# Shaping a nanobody interface for the HsdM N-terminal domain

The target was a bacterial HsdM N-terminal domain: MSLNNIVKRLQDVMRNDAGINGDAQRIEQIVWILFLKIYDAKEQEWELENDEYHSILPNFLRWQNWAEDKKDGKAMTGDELLSFVNNELFPTLKNLPISADTPMNQRIIRAAFEDNNNYMKNGVLLRQVINIIDEIDFAHYQWATRLWRYL

The starting nanobody, numbered sequentially rather than by an antibody scheme, was: QVQLQESGGGSVQAGGSLKLSCAASGRIGSIYSMGWFRQAPGQDREFVATILWNGITNYADSVKGRFTISRDNAKNTGYLQMNSLKPEDTAVYYCAANIEDADDPNRWYRYWGQGTQVTVSS

This is the structural model for those sequences.
């Protein structure tokens, strides 16, 4: 699947959402969703490399636990998903504690989400966007490598 | 297995108050969030309020200042105090919670109650 095809599919879904009003909001929406997928993959690597590593996120906020459609009929969609993102995920990430002892990965997440917003207003369309992004094999895309280095 | 049970619904006159409860039962590890949604006839289900494990609350604009969400972690129970009720608040109210199963650590699930009717008369 080409990058152009993925971008077109994402644009086609997002243009139907009342909260997405142009290219900038579409890009910002994709970036935070992609960030969380890549971050969870990085944490999984850290967990494999070090049995003592513990995630800085509450378990239910990890991509694998709320965003991934495990094909068991339990994936959040619609108003449930929208409420989770707006009222649980974002408030948690925007308010992660920051002190002198705070790990670097926690500082990075806090900073990434301080000025970010969920622009989408339709939870069914948001589920579709998450699923399209979740299908991306980031081993084949240079932009995933850039985000990975930023972490 | 985890279950959510709502209670406290009923009929009141406009300007009245009701307090809804949502009790979680079963093998419960942690409750990360509890919330309320409502659905009026012919309308989509809408968000009302949520409370996080760290005490942060969020409310729909239509209920701010009238409704208060709280939780009692010792009882695994959430509450929605509804004051200054309006006929527009008439709906079935659903509790939702994100709960970790005590028998399966790191497995997190979202649960829903069956709903309780709230009717506000003019």
């Amino acid at each position: 699947m080409s990058l152009n095809n993925i971008v077109k599919r994402l644009q086609d879904v997002m243009r139907n959402d009342a909260g997405i009003n142009g290219d900038a909001q579409r890009i910002e929406q994709i970036v935070w969703i992609l960030f969380l997928k890549i971050y969870d993959a990085k944490e999984q690597e850290w967990e494999l490399e070090n049995d003592e590593y513990h995630s800085i996120l509450p378990n239910f906020l990890r991509w694998q636990n709320w965003a991934e459609d495990k094909k068991d009929g339990k994936a959040m969609t619609g108003d449930e998903l929208l409420s989770f993102v707006n009222n649980e995920l974002f408030p948690t990430l925007k308010n992660l504690p920051i002190s002198a002892d705070t790990p670097m990965n926690q500082r990075i997440i806090r900073a990434a989400f301080e000025d970010n917003n969920n622009y989408m207003k339709n939870g069914v369309l948001l589920r579709q966007v998450i699923n399209i992004i979740d299908e991306i094999d980031f081993a084949h895309y240079q932009w995933a490598t850039r985000l990975w280095r930023y972490l | 297995q985890v279950q959510l049970q709502e209670s406290g619904g009923g009929s009141v006159q406009a300007g009245g108050s009701l307090k809804l409860s949502c009790a979680a039962s079963g093998r419960i590890g942690s409750i990360y969030s509890m919330g309320w949604f409502r659905q009026a006839p012919g309308q989509d289900r809408e968000f009302v309020a949520t409370i996080l494990w760290n005490g942060i609350t969020n409310y729909a604009d239509s209920v701010k200042g009238r409704f208060t969400i709280s939780r009692d972690n010792a009882k695994n129970t959430g509450y929605l105090q509804m004051n200054s009720l309006k006929p527009e608040d008439t709906a079935v109210y659903y509790c939702a919670a994100n709960i970790e199963d005590a028998d399966d650590p790191n497995r997190w699930y979202r649960y829903w109650g069956q709903g309780t009717q709230v009717t506000v008369s003019s």

All structures and outcomes described here were computational predictions, and none was tested experimentally.

## The surface around target N87 and E88

In the first round, the binder took on T50→H, and its predicted engagement with the target was severely impaired. This CDR2 threonine had rested against target N87, where an imidazole may have been too bulky. The mutant could not be placed reliably, and the starting design remained the template.

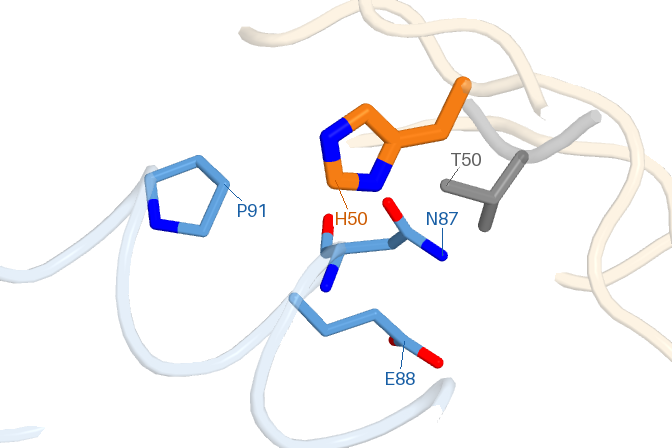
T50→H beside target N87, E88 and P91, with the old side chain gray, the new one orange and target residues blue. Each close-up shows one of several predicted models, with close polar atoms joined by dashes; a bond that most other predictions lack is treated as absent in the text.

Following S33→M/T50→V/L52→V/E100→K, the binder was expected to bind far less tightly. No dependable complex emerged. Methionine could not have reproduced the hydroxyl hydrogen bond from binder S33, in CDR1, to target E88, although that mutation was not tested alone.

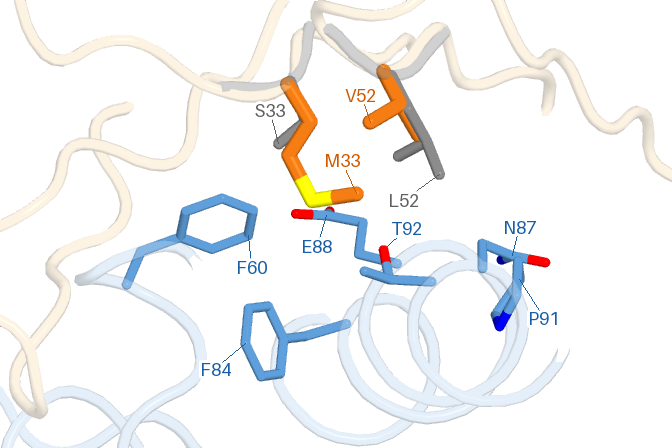
L52→V and S33→M, overlaid on the template pose near target F60, N87 and E88.

The N58→L/N98→K/N106→T/W108→L mutant was predicted to bind much less avidly than the template. In CDR3, N98 had hydrogen-bonded to target E88, while binder W108 lay against target F60, N65, W66, M76 and F84. Leucine probably covered that broad patch poorly, but the new geometry was uncertain.

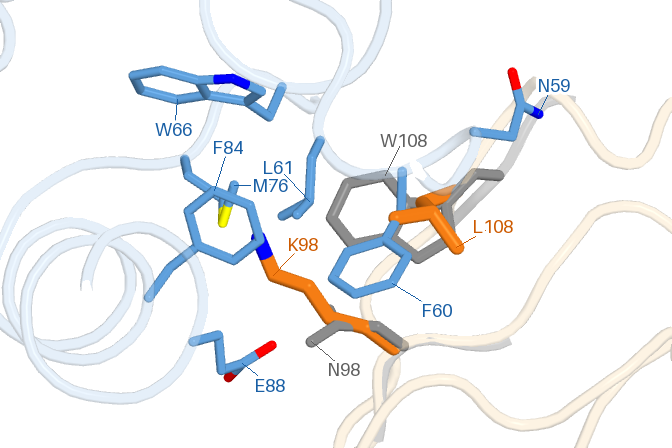
W108→L and N98→K, overlaid on the template pose near target F60, W66, F84 and E88.

Against the template, the Y32→L/L52→T/R110→K variant lost heavily on predicted affinity. Binder Y32 had touched target P58 and F60, and binder L52 and R110 had both met target E88. The smaller replacements may have fallen short of these partners, though no trustworthy pose showed this.

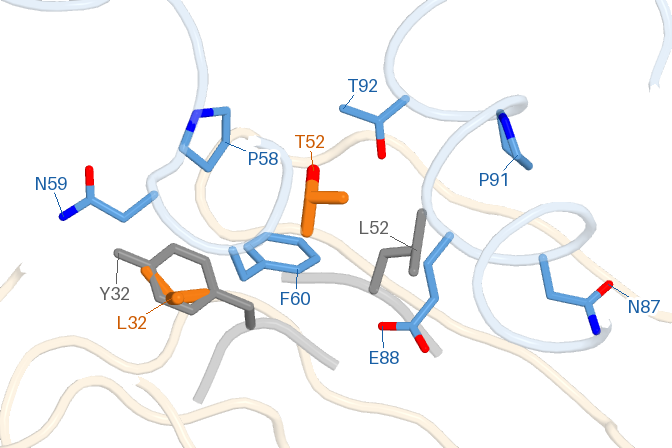
Y32→L and L52→T beside target P58, F60 and E88.

## The acidic helix face and the patch at target F60

When the binder took on R110→G, its modelled engagement was impaired. This CDR3 arginine had formed salt bridges with target E80 and E88. The mutant had no well-defined placement, plausibly because glycine offered nothing in exchange and loosened the loop.

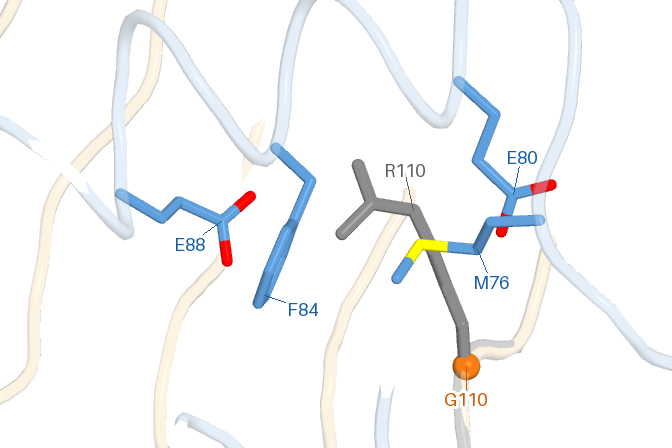
R110→G, overlaid on the template pose near target M76, E80, F84 and E88.

Following Y32→F/S33→W/L52→Y/W53→D, predicted binding was far weaker. W53, in CDR2, had covered target P58, F60 and T92, a largely nonpolar surface ill suited to aspartate. Without a credible complex, that explanation could not be separated from crowding at binder positions 33 and 52.

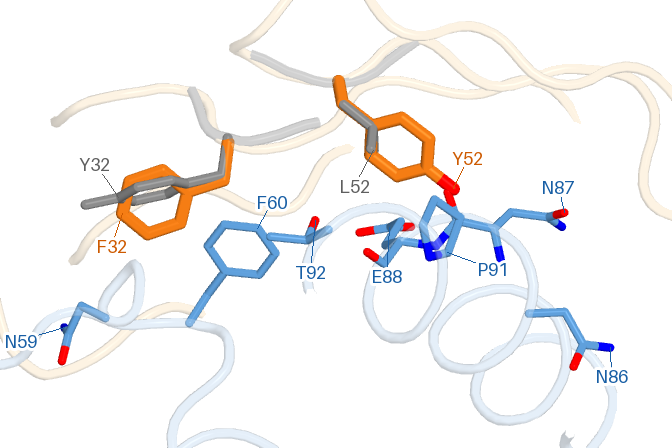
L52→Y and Y32→F, overlaid on the template pose near target F60, N87 and E88.

The T50→Y/W53→R/I56→F/R107→K mutant was expected to bind less avidly than the template. It enlarged the CDR2 side chains facing target N87 and N95, removed the indole beside target F60, and kept a positive charge at the position near target K70. Its binding mode was unresolved, leaving the cause open.

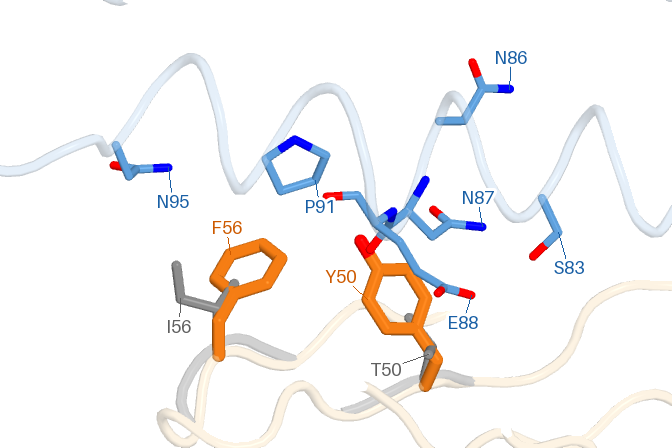
T50→Y and I56→F, overlaid on the template pose near target N87, P91 and N95.

Against the template, the Y32→T/S33→Q/R110→Y variant won by a wide margin on predicted affinity. Binder position 110 exchanged its salt bridges for packing against target M76, E80 and F84, suggesting that a ring suited the nonpolar surface beside the acids. In CDR1, T32 stayed against target F60 and gained a hydrogen bond to target E88, which binder Q33 also bonded and leaned on.

Elsewhere, binder N106 and W112 gained hydrogen bonds to target N59 and E80, respectively, while binder F37 left target S83. The mutations shared the credit, and this variant became the template.

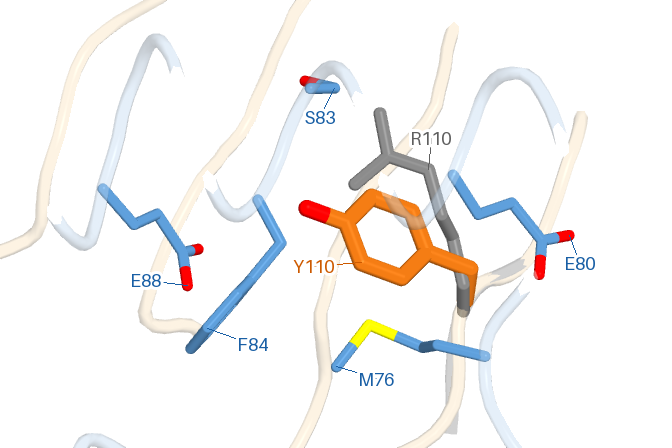
R110→Y beside target M76, E80 and F84, with the old binder overlaid on the new pose.

## CDR3 against target F60, M76 and F84

When the binder took on Q33→S/W108→Y/Y110→R, its predicted engagement was greatly impaired. Binder Y108 found hydrogen bonds to the backbone of target F60 and N65, and binder R110 recovered its salt bridges. These apparently did not repay the lost packing on target M76 and F84, or the hydrogen bonds lost by binder T32, N106 and W112.

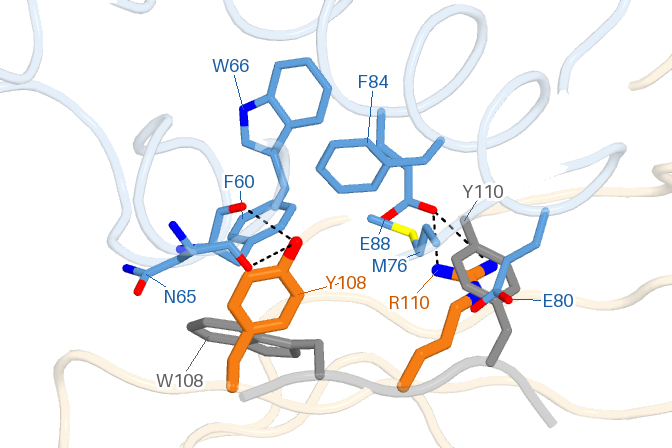
W108→Y and Y110→R beside target F60, N65, E80 and E88.

Following I56→T/N106→M/Y110→M, the binder was expected to hold the target far less tightly. The mutations shortened the side chain touching target P91, removed the amide bonded to target N59, and replaced the ring over target M76 and F84 with a flexible chain. Any of these could have mattered, and no reliable structure distinguished them.

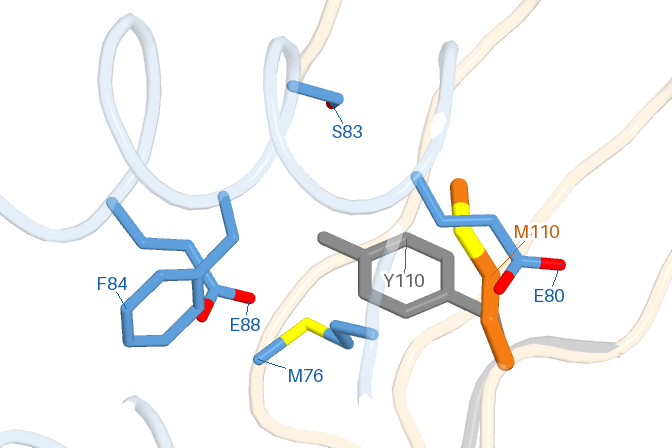
Y110→M, overlaid on the template pose near target M76, E80 and F84.

The Y110→F mutant was predicted to bind more avidly than the template. Phenylalanine kept the contacts with target M76, E80 and F84 and added S83. Binder I56 reached target N95, while binder Q33 ceased packing against target E88. Since only a hydroxyl had been removed, the ring seemed to be what this site rewarded. F110 was carried forward.

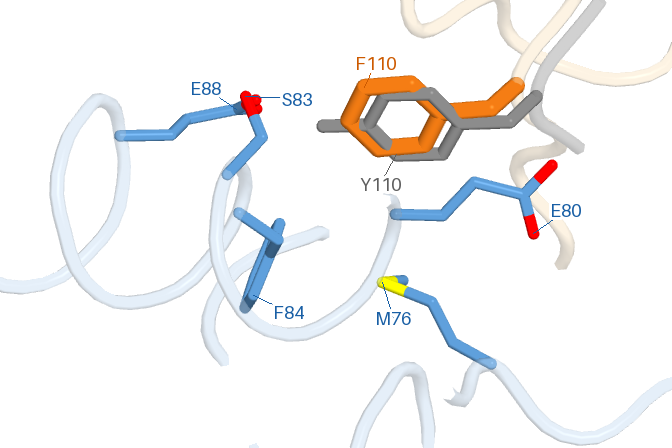
Y110→F beside target M76, E80, S83 and F84.

Against this template, the N98→G/N106→F/F110→Y variant lost substantially on computed affinity. Besides reversing the preceding gain, it removed the CDR3 amides that had bonded to target E88 and N59. Losing those anchors may explain why it found no convincing pose.

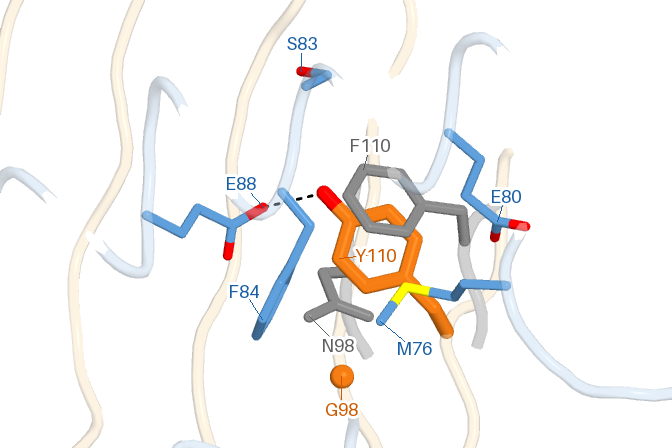
F110→Y and N98→G beside target M76, F84 and E88.

When the binder took on T32→L/W108→Q/F110→R, its modelled engagement was sharply impaired. It adopted a different pose, with binder L32 on target P97, binder Q108 on target P58, and binder R110 touching target F60 and pairing with E88. Removing both CDR3 aromatics may have released it from its earlier position.

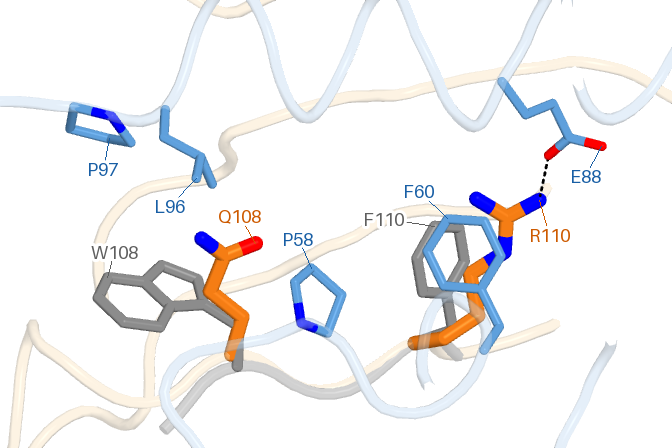
F110→R and W108→Q beside target P58, F60 and E88, with the old binder overlaid on the new pose.

## The polar network at target N87 and E88

Following T50→N/N98→R/E100→Q/F110→Y, the binder was predicted to bind more tightly. Where binder N98 had only hydrogen-bonded to target E88, arginine formed a salt bridge, lay against target F84 and bonded to the backbone of target F60. Binder N50 and N58 now bonded to the backbone of target N87, and binder Y110 to that of target E80 and F84.

Binder Q33 lost its hydrogen bonds to target S83 and E88. Binder position 100 made no lasting contact before or after, although shedding a negative charge may have suited this acidic surface. No mutation was isolated as the cause, and all four entered the template.

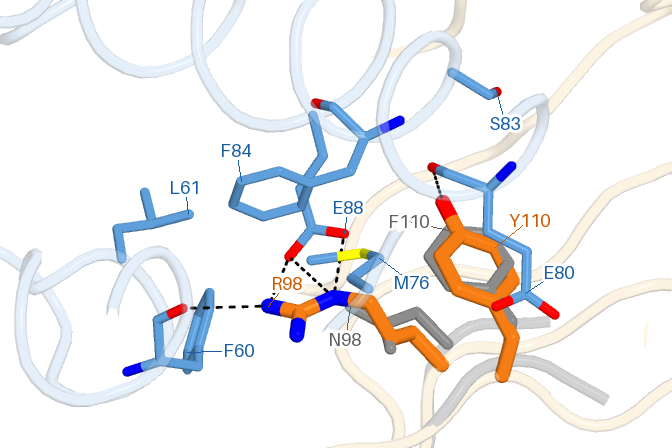
F110→Y and N98→R beside target F60, E80, F84 and E88.

The N58→I mutant was expected to bind far less avidly than the template. In CDR2, isoleucine still touched target P91 but lost both the packing and the backbone hydrogen bond at target N87. Binder T32, R98 and N106 also lost hydrogen bonds, despite a new salt bridge from R98 to target E80. The asparagine therefore seemed to keep the wider interface aligned.

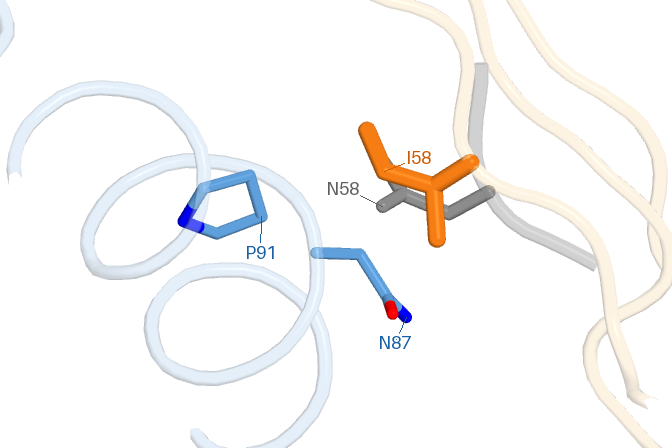
N58→I beside target N87 and P91.

Against the template, the L52→F/R98→F/Y109→Q variant lost heavily on predicted affinity. Binder L52 and Y109 had touched target E88 and K74, respectively, and phenylalanine could supply neither the charge nor the hydrogen bond of binder R98. That polar loss was a plausible cause, though the complex was too uncertain to confirm it.

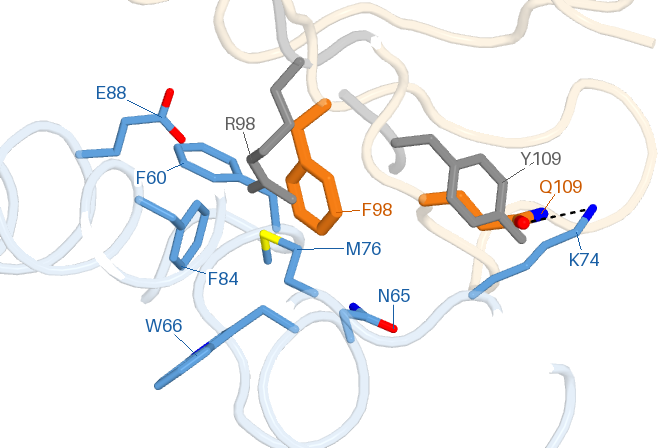
R98→F and Y109→Q beside target F60, K74, F84 and E88.

When the binder took on Q33→S/N50→T/R98→N/Y110→R, its computed engagement was strongly impaired. Each restored residue contacted target E88, yet neither binder position 98 nor 110 still reached target F84. Binder T32 lost its bond to target E88, and framework D44 approached the like charge of target D79. Pairing with the glutamates again appeared insufficient without the neighbouring packing.

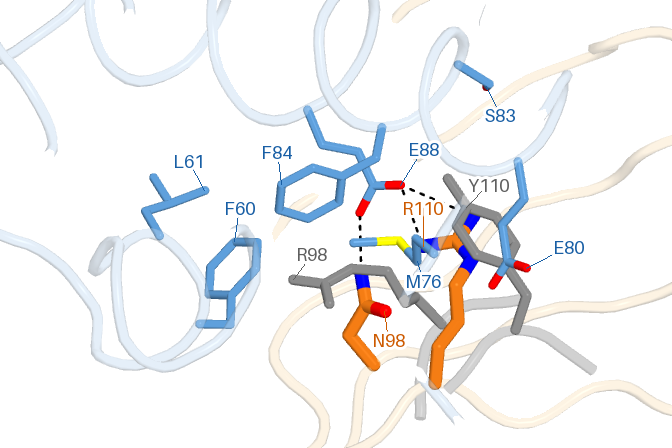
Y110→R and R98→N beside target E80, F84 and E88.

Following L52→S/N58→Y/R107→D/Y110→R, the binder was expected to bind much less tightly. In the template, binder R107 had formed a salt bridge with target D72, which aspartate would tend to repel. The amide facing target N87 and the ring facing target F84 were also gone, and no dependable pose allowed their effects to be separated.

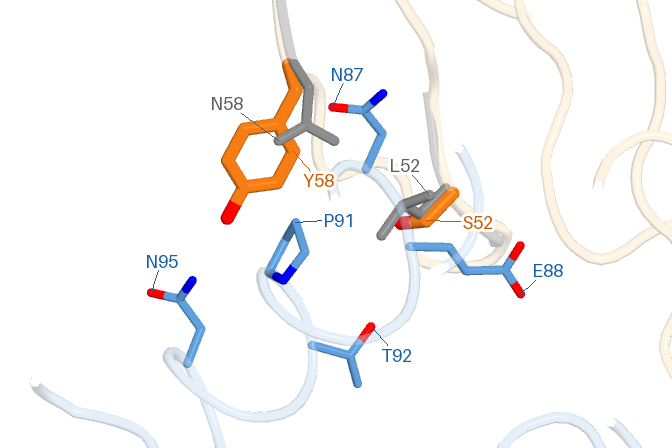
N58→Y and L52→S, overlaid on the template pose near target N87, E88 and P91.

## The interface as a whole

The best design came from round fourteen, carried Y32→T/S33→Q/T50→N/N98→R/E100→Q/R110→Y, and was predicted to bind far better than the starting nanobody: QVQLQESGGGSVQAGGSLKLSCAASGRIGSITQMGWFRQAPGQDREFVANILWNGITNYADSVKGRFTISRDNAKNTGYLQMNSLKPEDTAVYYCAARIQDADDPNRWYYYWGQGTQVTVSS

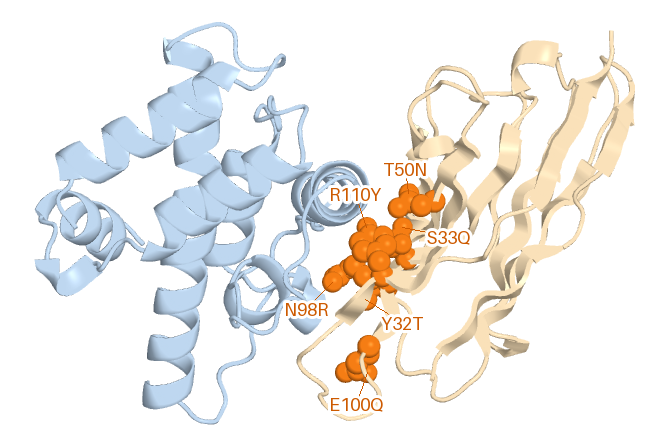
The final complex, with the target pale blue, the binder pale orange and side chains differing from the start as orange spheres.

The predictions favored an aromatic ring at binder position 110, over target M76, E80 and F84. Phenylalanine beat tyrosine in the only direct comparison, although the best design carried tyrosine. They also favored asparagine at binder position 58, bonded to the backbone of target N87. Binder T32, Q33 and R98 around target E88, and binder N50 at target N87, were favored only as parts of combined mutations.

Binder W53 and W108 covered the patch around target F60, and every variant replacing either fared worse, though always alongside other mutations. The predictions disfavored histidine at binder position 50, isoleucine at 58 and glycine at 110, as well as every combination that traded the ring at 110 back for arginine.